Substitutions in a helical minibinder against ribosomal protein bS20

A surface rich in lysine and arginine poses a chemical problem: its charged groups are flexible and well solvated, and the nonpolar side chains a binder might cover lie scattered among them. The target here, small ribosomal subunit protein bS20 from the Terrabacteria group, presents such a surface. The structures and effects on binding described below are a model's predictions, plausible but not measured.

Target sequence: MPNIKSAIKRVKTNASANAQNSHTKSTMRTAVKKAENASLNNEENAKELLQSAIKQVDKAASKGLIHKNTAARKKAQLMKKA

Starting binder, 84 residues: SEEELHEMLVRMAQNGVNRMVRFLENTDKPVLVRRASRRLIRYLDRIQAASEDEDLQDVLNMIMNALDNAKSAQELLAFLRQFQ

Predicted structure:
């Protein structure tokens, strides 16, 4: 029977289900990682990267790719300079 | 280890889904379903926050969105049973 462990495997292999949505999630994750690293390293462009990451998180949420609570948590973490 | 944490988080998520399925099999009152859905969303959000596995995070987003957006208890039950 399907279960969450099996669903994890299907998510990994179902890339063709929607390549644009996969790209949107990947872009968001990259933007978040870049902003977090820039903040940790006190890089001059950290604020710009933070704003870009917030935009990407909001984009993913508006497309229904992440839940609104997930988006709120990620934005709060970005604003805190975790 | 990270593998042990991941397996624990998967089990916790599975337990949460299983409890919700049992709840839905015994009630479909909209107010009670909505309250239970919000409680499960908070539970799954904490699991997601602890996970570094992007695929688990994706599955949890799908489930949390369904908990918010399902049109009926019957629709939600059918969806959640896919994860049992």
């Amino acid at each position: 029977m399907p279960n969450i462990k099996s669903a994890i495997k299907r998510v990994k292999t179902n890339a063709s289900a929607n390549a644009q949505n996969s790209h949107t999630k990947s872009t968001m994750r990259t933007a978040v990682k870049k902003a977090e690293n820039a903040s940790l390293n006190n890089e001059e462009n950290a604020k710009e990267l933070l704003q870009s990451a917030i935009k990407q998180v909001d984009k993913a949420a508006s497309k229904g790719l992440i839940h609104k609570n997930t988006a709120a948590r990620k934005k709060a973490q970005l604003m805190k300079k975790a | 280890s990270e593998e042990e944490l991941h397996e624990m988080l998967v089990r916790m998520a599975q337990n949460g889904v299983n409890r919700m399925v049992r709840f839905l099999e015994n009630t479909d009152k909209p107010v009670l379903v909505r309250r239970a859905s919000r409680r499960l969303i908070r539970y799954l959000d904490r699991i997601q926050a602890a996970s570094e596995d992007e695929d688990l995070q994706d599955v949890l987003n799908m489930i949390m969105n369904a908990l918010d957006n399902a049109k009926s208890a019957q629709e939600l039950l059918a969806f959640l049973r896919q994860f049992q």

The site includes the target's N-terminal stretch around I4 and I8, its basic residues K25 and R29, and its G64 to H67 loop with the following helix. Each step is compared with the baseline, the best design so far, which is initially the starting binder.

Step 1 combines D to Y at position 45, D to W at 55 and N to Y at 65. The binder's D45 forms a salt bridge with target R73, D55 lies against target I8, V11 and K12, and N65 contacts target G64 and H67. The predicted loss is large. No reliable pose emerges, perhaps because three bulky rings crowd the interface while two negative charges disappear.

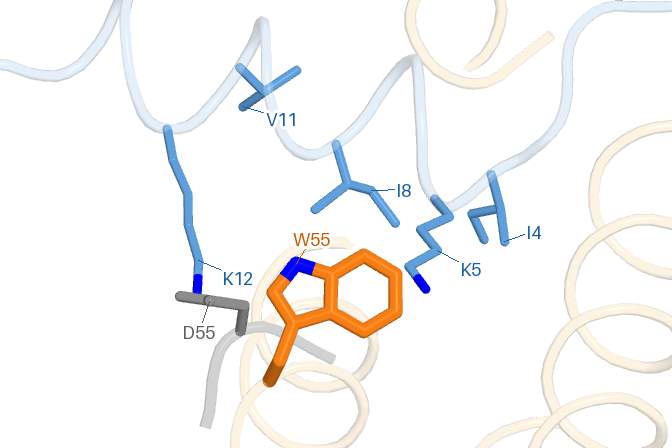
D to W at position 55 near target I8, V11 and K12, with the old side chain gray, the new one orange and target residues blue. In every panel, a dashed line is a polar contact in that particular model; the description keeps to bonds found in a majority of the models.

Step 2 changes H to I at position 6 and D to E at 53, both of which only graze target I8. The pair is predicted to weaken binding. Neither new residue gains a contact, and the binder's Q48 loses its packing on target T70 and hydrogen bond to R73, an indirect change that may explain the loss.

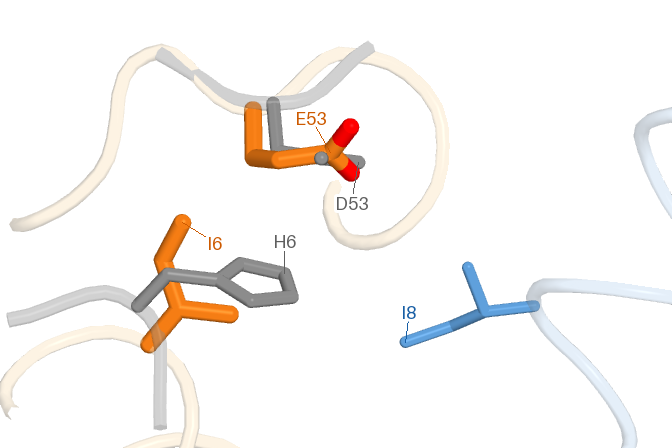
H to I at position 6 and D to E at 53, with target I8.

Step 3 substitutes V to I at position 10, where the first helix rests on target I4 and K5. Predicted binding is essentially unchanged. The isoleucine meets target I8 instead, apparently trading one contact for another, and the baseline stays.

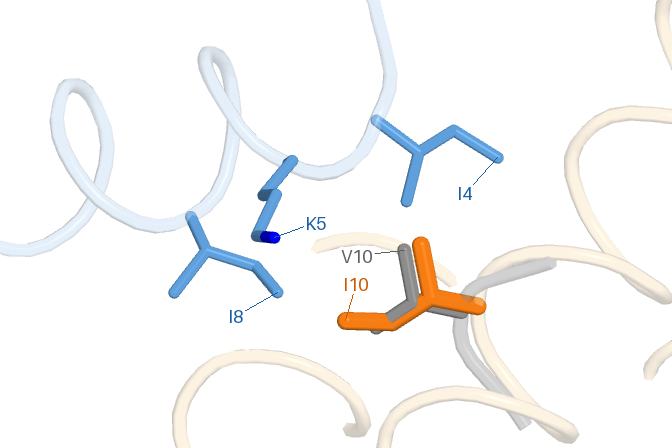
V to I at position 10, with target I4, K5 and I8.

Step 4 pairs E to K at position 54 with N to Y at 61. The binder's E54 forms a salt bridge with target R29, while N61 touches target I66 and hydrogen bonds to T70 and the H67 backbone. This variant comes out far behind in the prediction. Its placement is uncertain; repulsion from R29 and crowding at the loop are both possible causes.

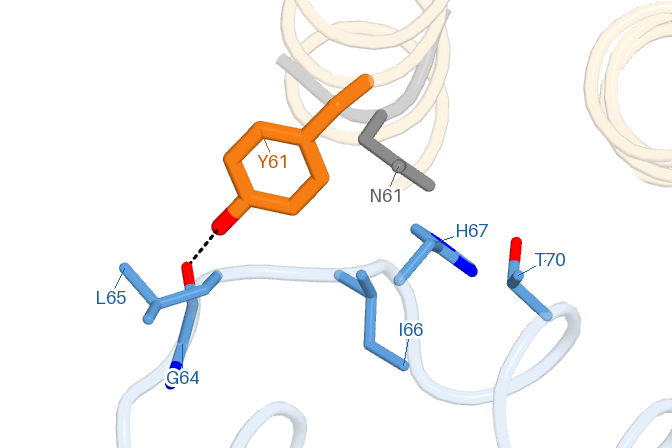
N to Y at position 61 beside target I66, H67 and T70.

Step 5 changes N to D at position 61, the residue contacting target I66, H67 and T70. It is predicted to strengthen binding and becomes the baseline. The aspartate keeps both hydrogen bonds and adds packing on T70. A carboxylate probably suits here because it accepts hydrogen bonds with nearly the same shape as the amide and complements the target's positive charge.

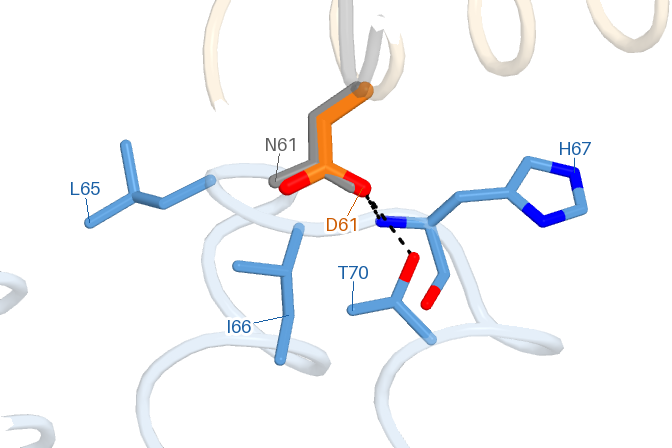
N to D at position 61, with target I66, H67 and T70.

Step 6 makes M to F at position 64 and F to L at 83. The methionine rests on target H67, and the phenylalanine covers target I4 and A7. The result is a predicted loss. Both replacements only brush the target, and the binder's Q48 leaves target T70 for K74, so looser packing is a likely cause.

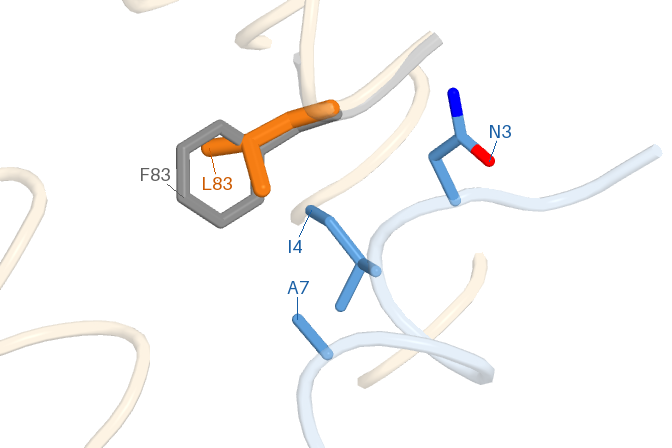
F to L at position 83 near target N3, I4 and A7, with the old binder laid onto the new pose.

Step 7 brings H to W at position 6, D to K at 45 and N to Q at 65. The original residues respectively skim target I8, pair with R73, and contact G64 and H67. Binding is predicted to weaken sharply. There is no dependable pose to inspect, but a lysine facing target R73 could turn attraction into repulsion.

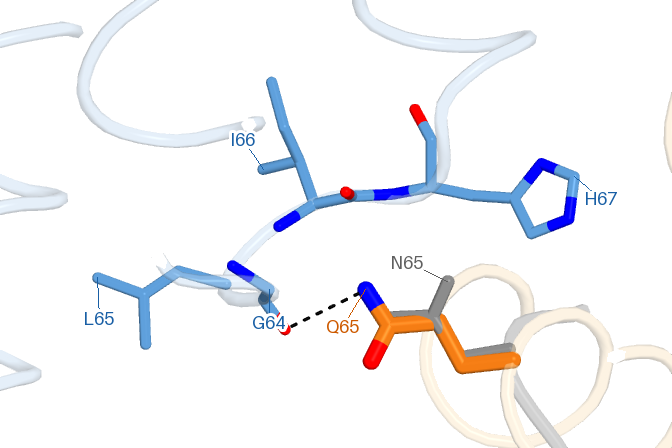
N to Q at position 65 beside target G64 to H67.

Step 8 combines D to E at position 55, D to K at 61 and N to Q at 65. The binder's D55 now touches target I8 and forms a salt bridge with K12, while D61 and N65 hydrogen bond to the target loop. A large predicted loss follows, without a trustworthy pose. Reversing the charge at 61 is a plausible cause, though it is not tested alone.

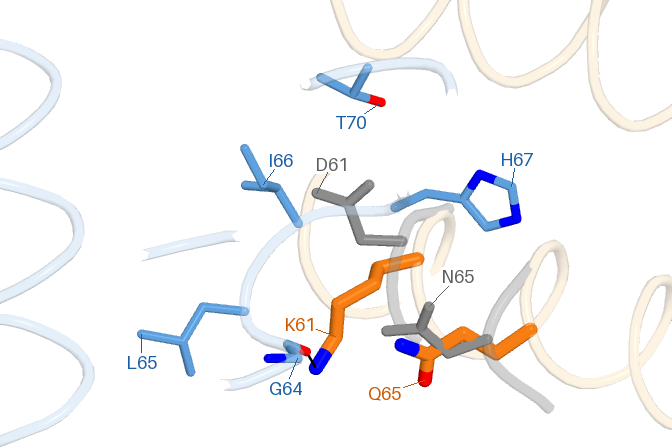
D to K at position 61 and N to Q at 65, with target G64 to H67 and T70.

Step 9 substitutes A to W at position 49, where the second helix lies against target R73. The variant comes out behind in the prediction. Tryptophan still touches R73 and adds no partner; the contacts do not explain the loss.

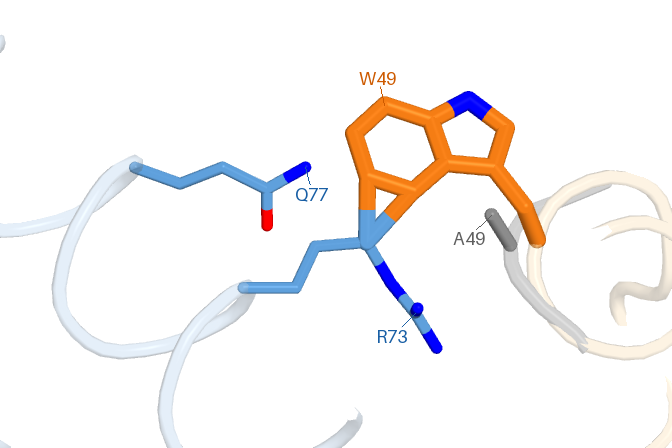
A to W at position 49, with target R73 and Q77.

Step 10 makes D to E at position 55, D to H at 68 and Q to M at 84. The binder's D55 contacts target I8 and K12, D68 hydrogen bonds to target H67, and Q84 grazes target N3. Together they are predicted to weaken binding greatly. The glutamate lacks the K12 salt bridge, and the histidine leaves H67 for target K68. These losses presumably outweigh a backbone hydrogen bond between the methionine and target P2.

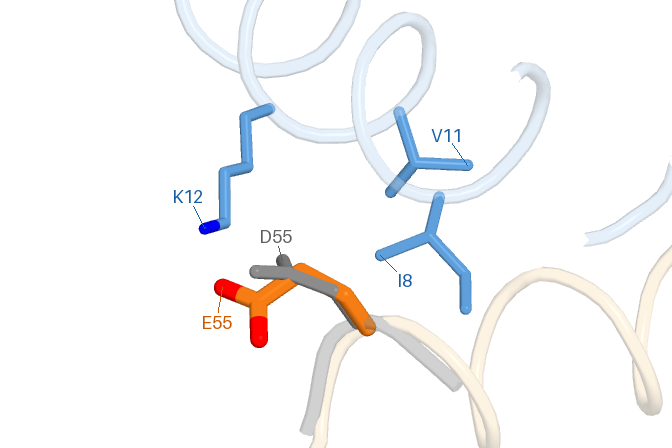
D to E at position 55, with target I8, V11 and K12.

Step 11 changes E to Y at position 54 and N to I at 65. In this baseline the glutamate touches target R29 and pairs with K33, and the asparagine contacts target H67 and the G64 backbone. The prediction is a gain, and both substitutions are carried forward. Tyrosine rests on R29, while isoleucine packs against target I66 and H67. Added nonpolar contact may repay the lost salt bridge and hydrogen bond, although the two contributions cannot be separated.

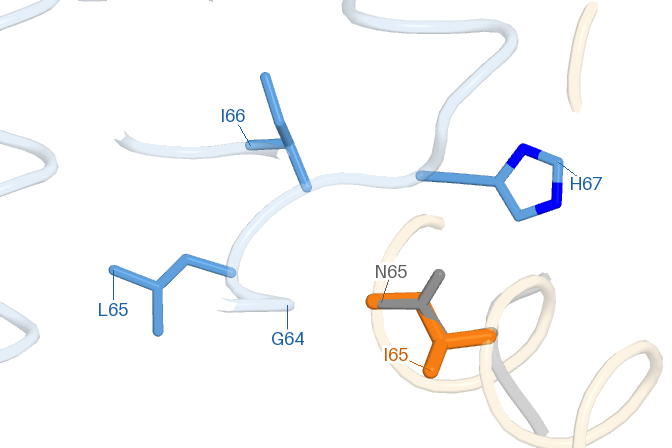
N to I at position 65, with target G64, I66 and H67.

Step 12 pairs Q to R at position 14 with A to D at 49. The glutamine touches target N3 and hydrogen bonds to the I4 backbone, and the alanine contacts target R73. The pair falls far behind in the prediction. With no credible pose, the loss cannot be assigned to either substitution.

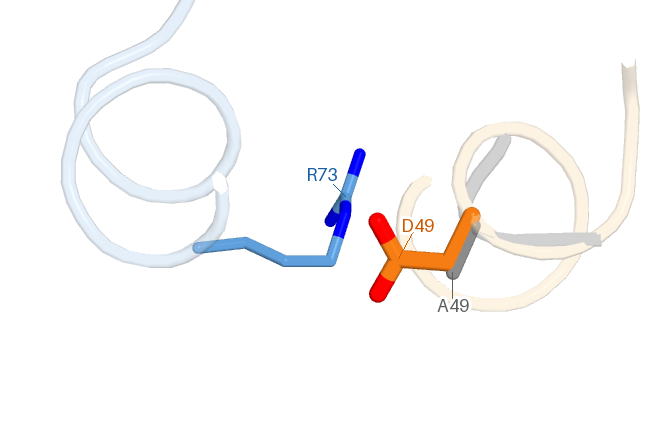
A to D at position 49 near target R73, with the variant laid onto the earlier design's pose.

Step 13 combines V to A at position 10, Q to R at 14 and I to L at 65. The first two positions contact the target around I4, and the third covers target I66 and H67. Predicted binding stays about level, so the baseline remains. Leucine keeps the loop contacts, but alanine hardly reaches I4 and arginine finds no steady partner. New packing by binder D45, V59 and M62 may compensate. Arginine at 14 alone thus seems insufficient to explain step 12.

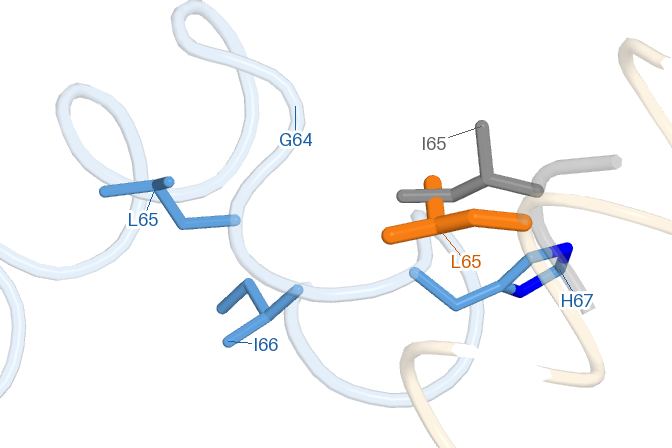
I to L at position 65, with target I66 and H67.

Step 14 makes Q to A at position 48, D to S at 61 and M to P at 62. The glutamine hydrogen bonds to target T70 and R73, the aspartate to target H67 and T70, and the methionine skims target V11. Weaker binding is predicted. The shorter residues at 48 and 61 lose those bonds, which probably contributes, and proline may also distort the third helix.

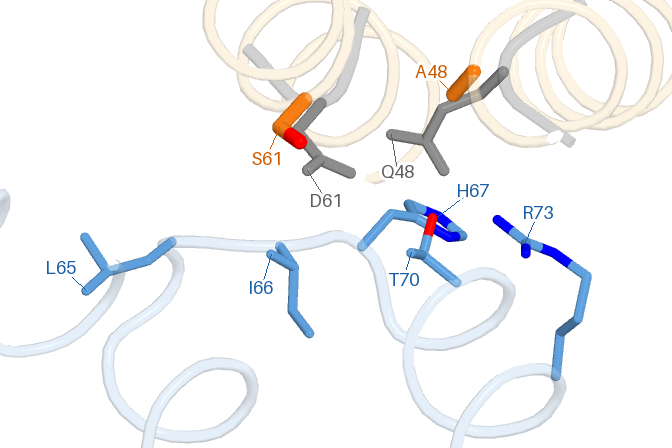
Q to A at position 48 and D to S at 61, with target I66, H67, T70 and R73.

Step 15 brings A to D at position 49, D to A at 55 and L to F at 56. The old residues respectively contact target R73, I8 with K12, and I8. The variant comes out ahead in the prediction and becomes the baseline. The new aspartate forms a salt bridge with R73 and a hydrogen bond to target Q77, alanine fits against target V11 and K12, and phenylalanine spans target I4 and I8. These contacts seem to outweigh the lost K12 salt bridge. Aspartate at 49 also appears in step 12, so its effect apparently depends on the accompanying substitutions.

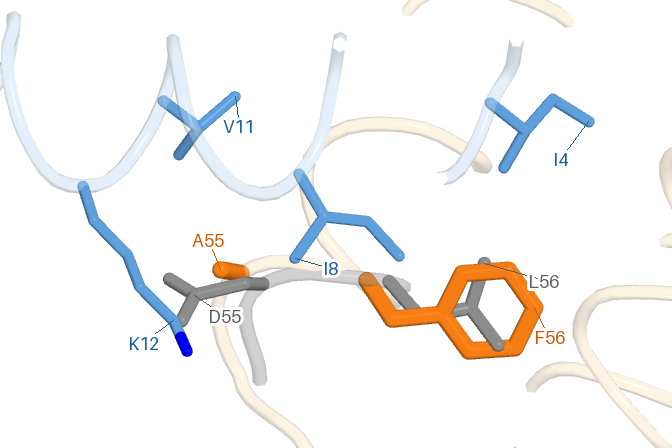
D to A at position 55 and L to F at 56, with target I4, I8, V11 and K12.

Step 16 changes E to R at position 7, D to M at 45 and F to W at 83. The two acids form salt bridges with target K5 and R73, and the phenylalanine lies on target I4 and A7. The predicted loss is severe. Arginine makes no lasting contact, methionine packs on target N69, T70 and R73, and tryptophan leaves I4 while gaining a backbone bond to target N3. Losing both salt bridges is a likely cost.

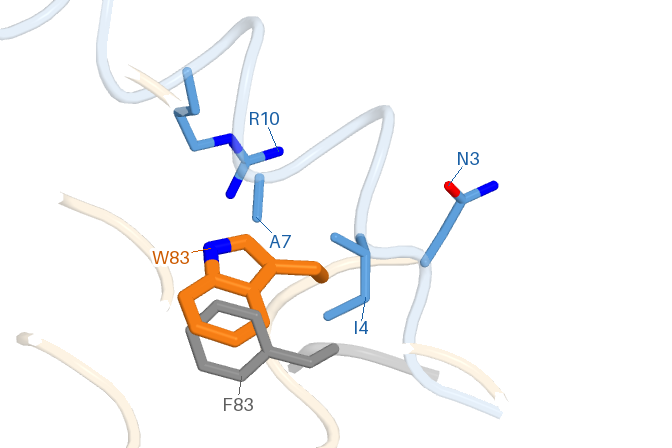
F to W at position 83, with target N3, I4, A7 and R10.

Step 17 combines A to I at position 13, Q to R at 48 and F to W at 83. The alanine grazes target I4, the glutamine bonds to target T70 and R73, and the phenylalanine covers target I4 and A7. Binding is predicted to be much weaker. Isoleucine and tryptophan both pack on I4, but binder Q14 and F56 lose contacts there, suggesting crowding. The arginine loses the glutamine's hydrogen bonds and approaches target R29, which probably repels it.

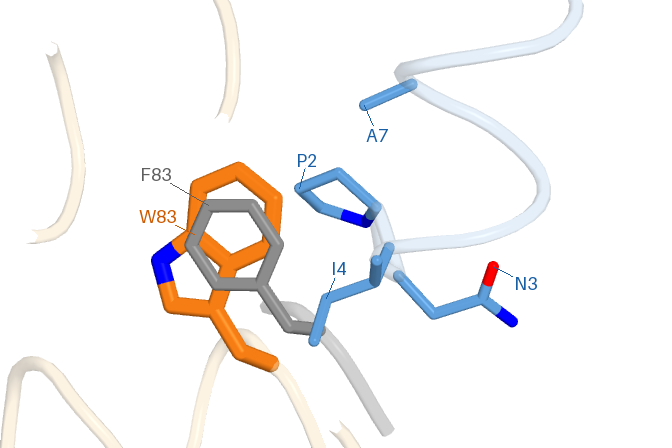
F to W at position 83, with target P2, N3, I4 and A7.

The best design is that of step 15, carrying D49, Y54, A55, F56, D61 and I65. It comes out far ahead of the start in the prediction, with a confidently modelled interface.

Final binder: SEEELHEMLVRMAQNGVNRMVRFLENTDKPVLVRRASRRLIRYLDRIQDASEDYAFQDVLDMIMIALDNAKSAQELLAFLRQFQ

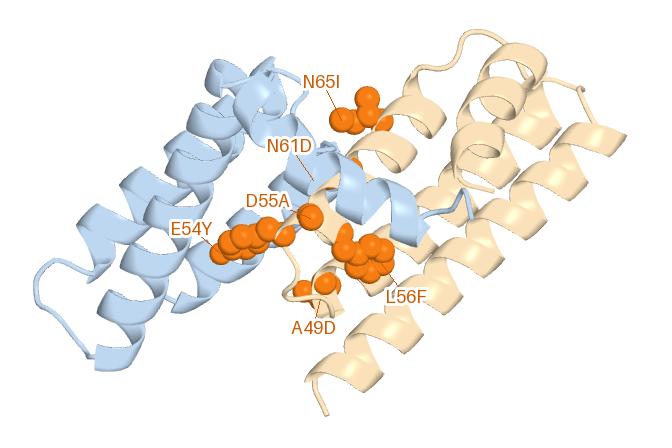
The final complex, with the target pale blue, the binder pale orange and side chains that differ from the start as orange spheres.

For this target, the predictions favor nonpolar packing bordered by acidic and hydrogen-bonding side chains. Binder F56, V59, I63 and F83 cover target I4, A7 and I8, with a small residue at 55 beside target V11 and K12. At the target loop, binder M64 and an aliphatic residue at 65 supply packing, while aspartates at 61 and 68 supply hydrogen bonds. Binder D45, Q48 and D49 converge on target R73, D58 pairs with target K25 and R29, Y54 rests on R29, and E7 pairs with target K5.

The predictions generally disfavor lysine or arginine facing this basic surface, tryptophan at 49, enlarging residue 55, and replacing binder D45, Q48 or F83. Most of these preferences rest on combined substitutions and remain tentative; the only predicted gain traced to a single substitution is aspartate at position 61.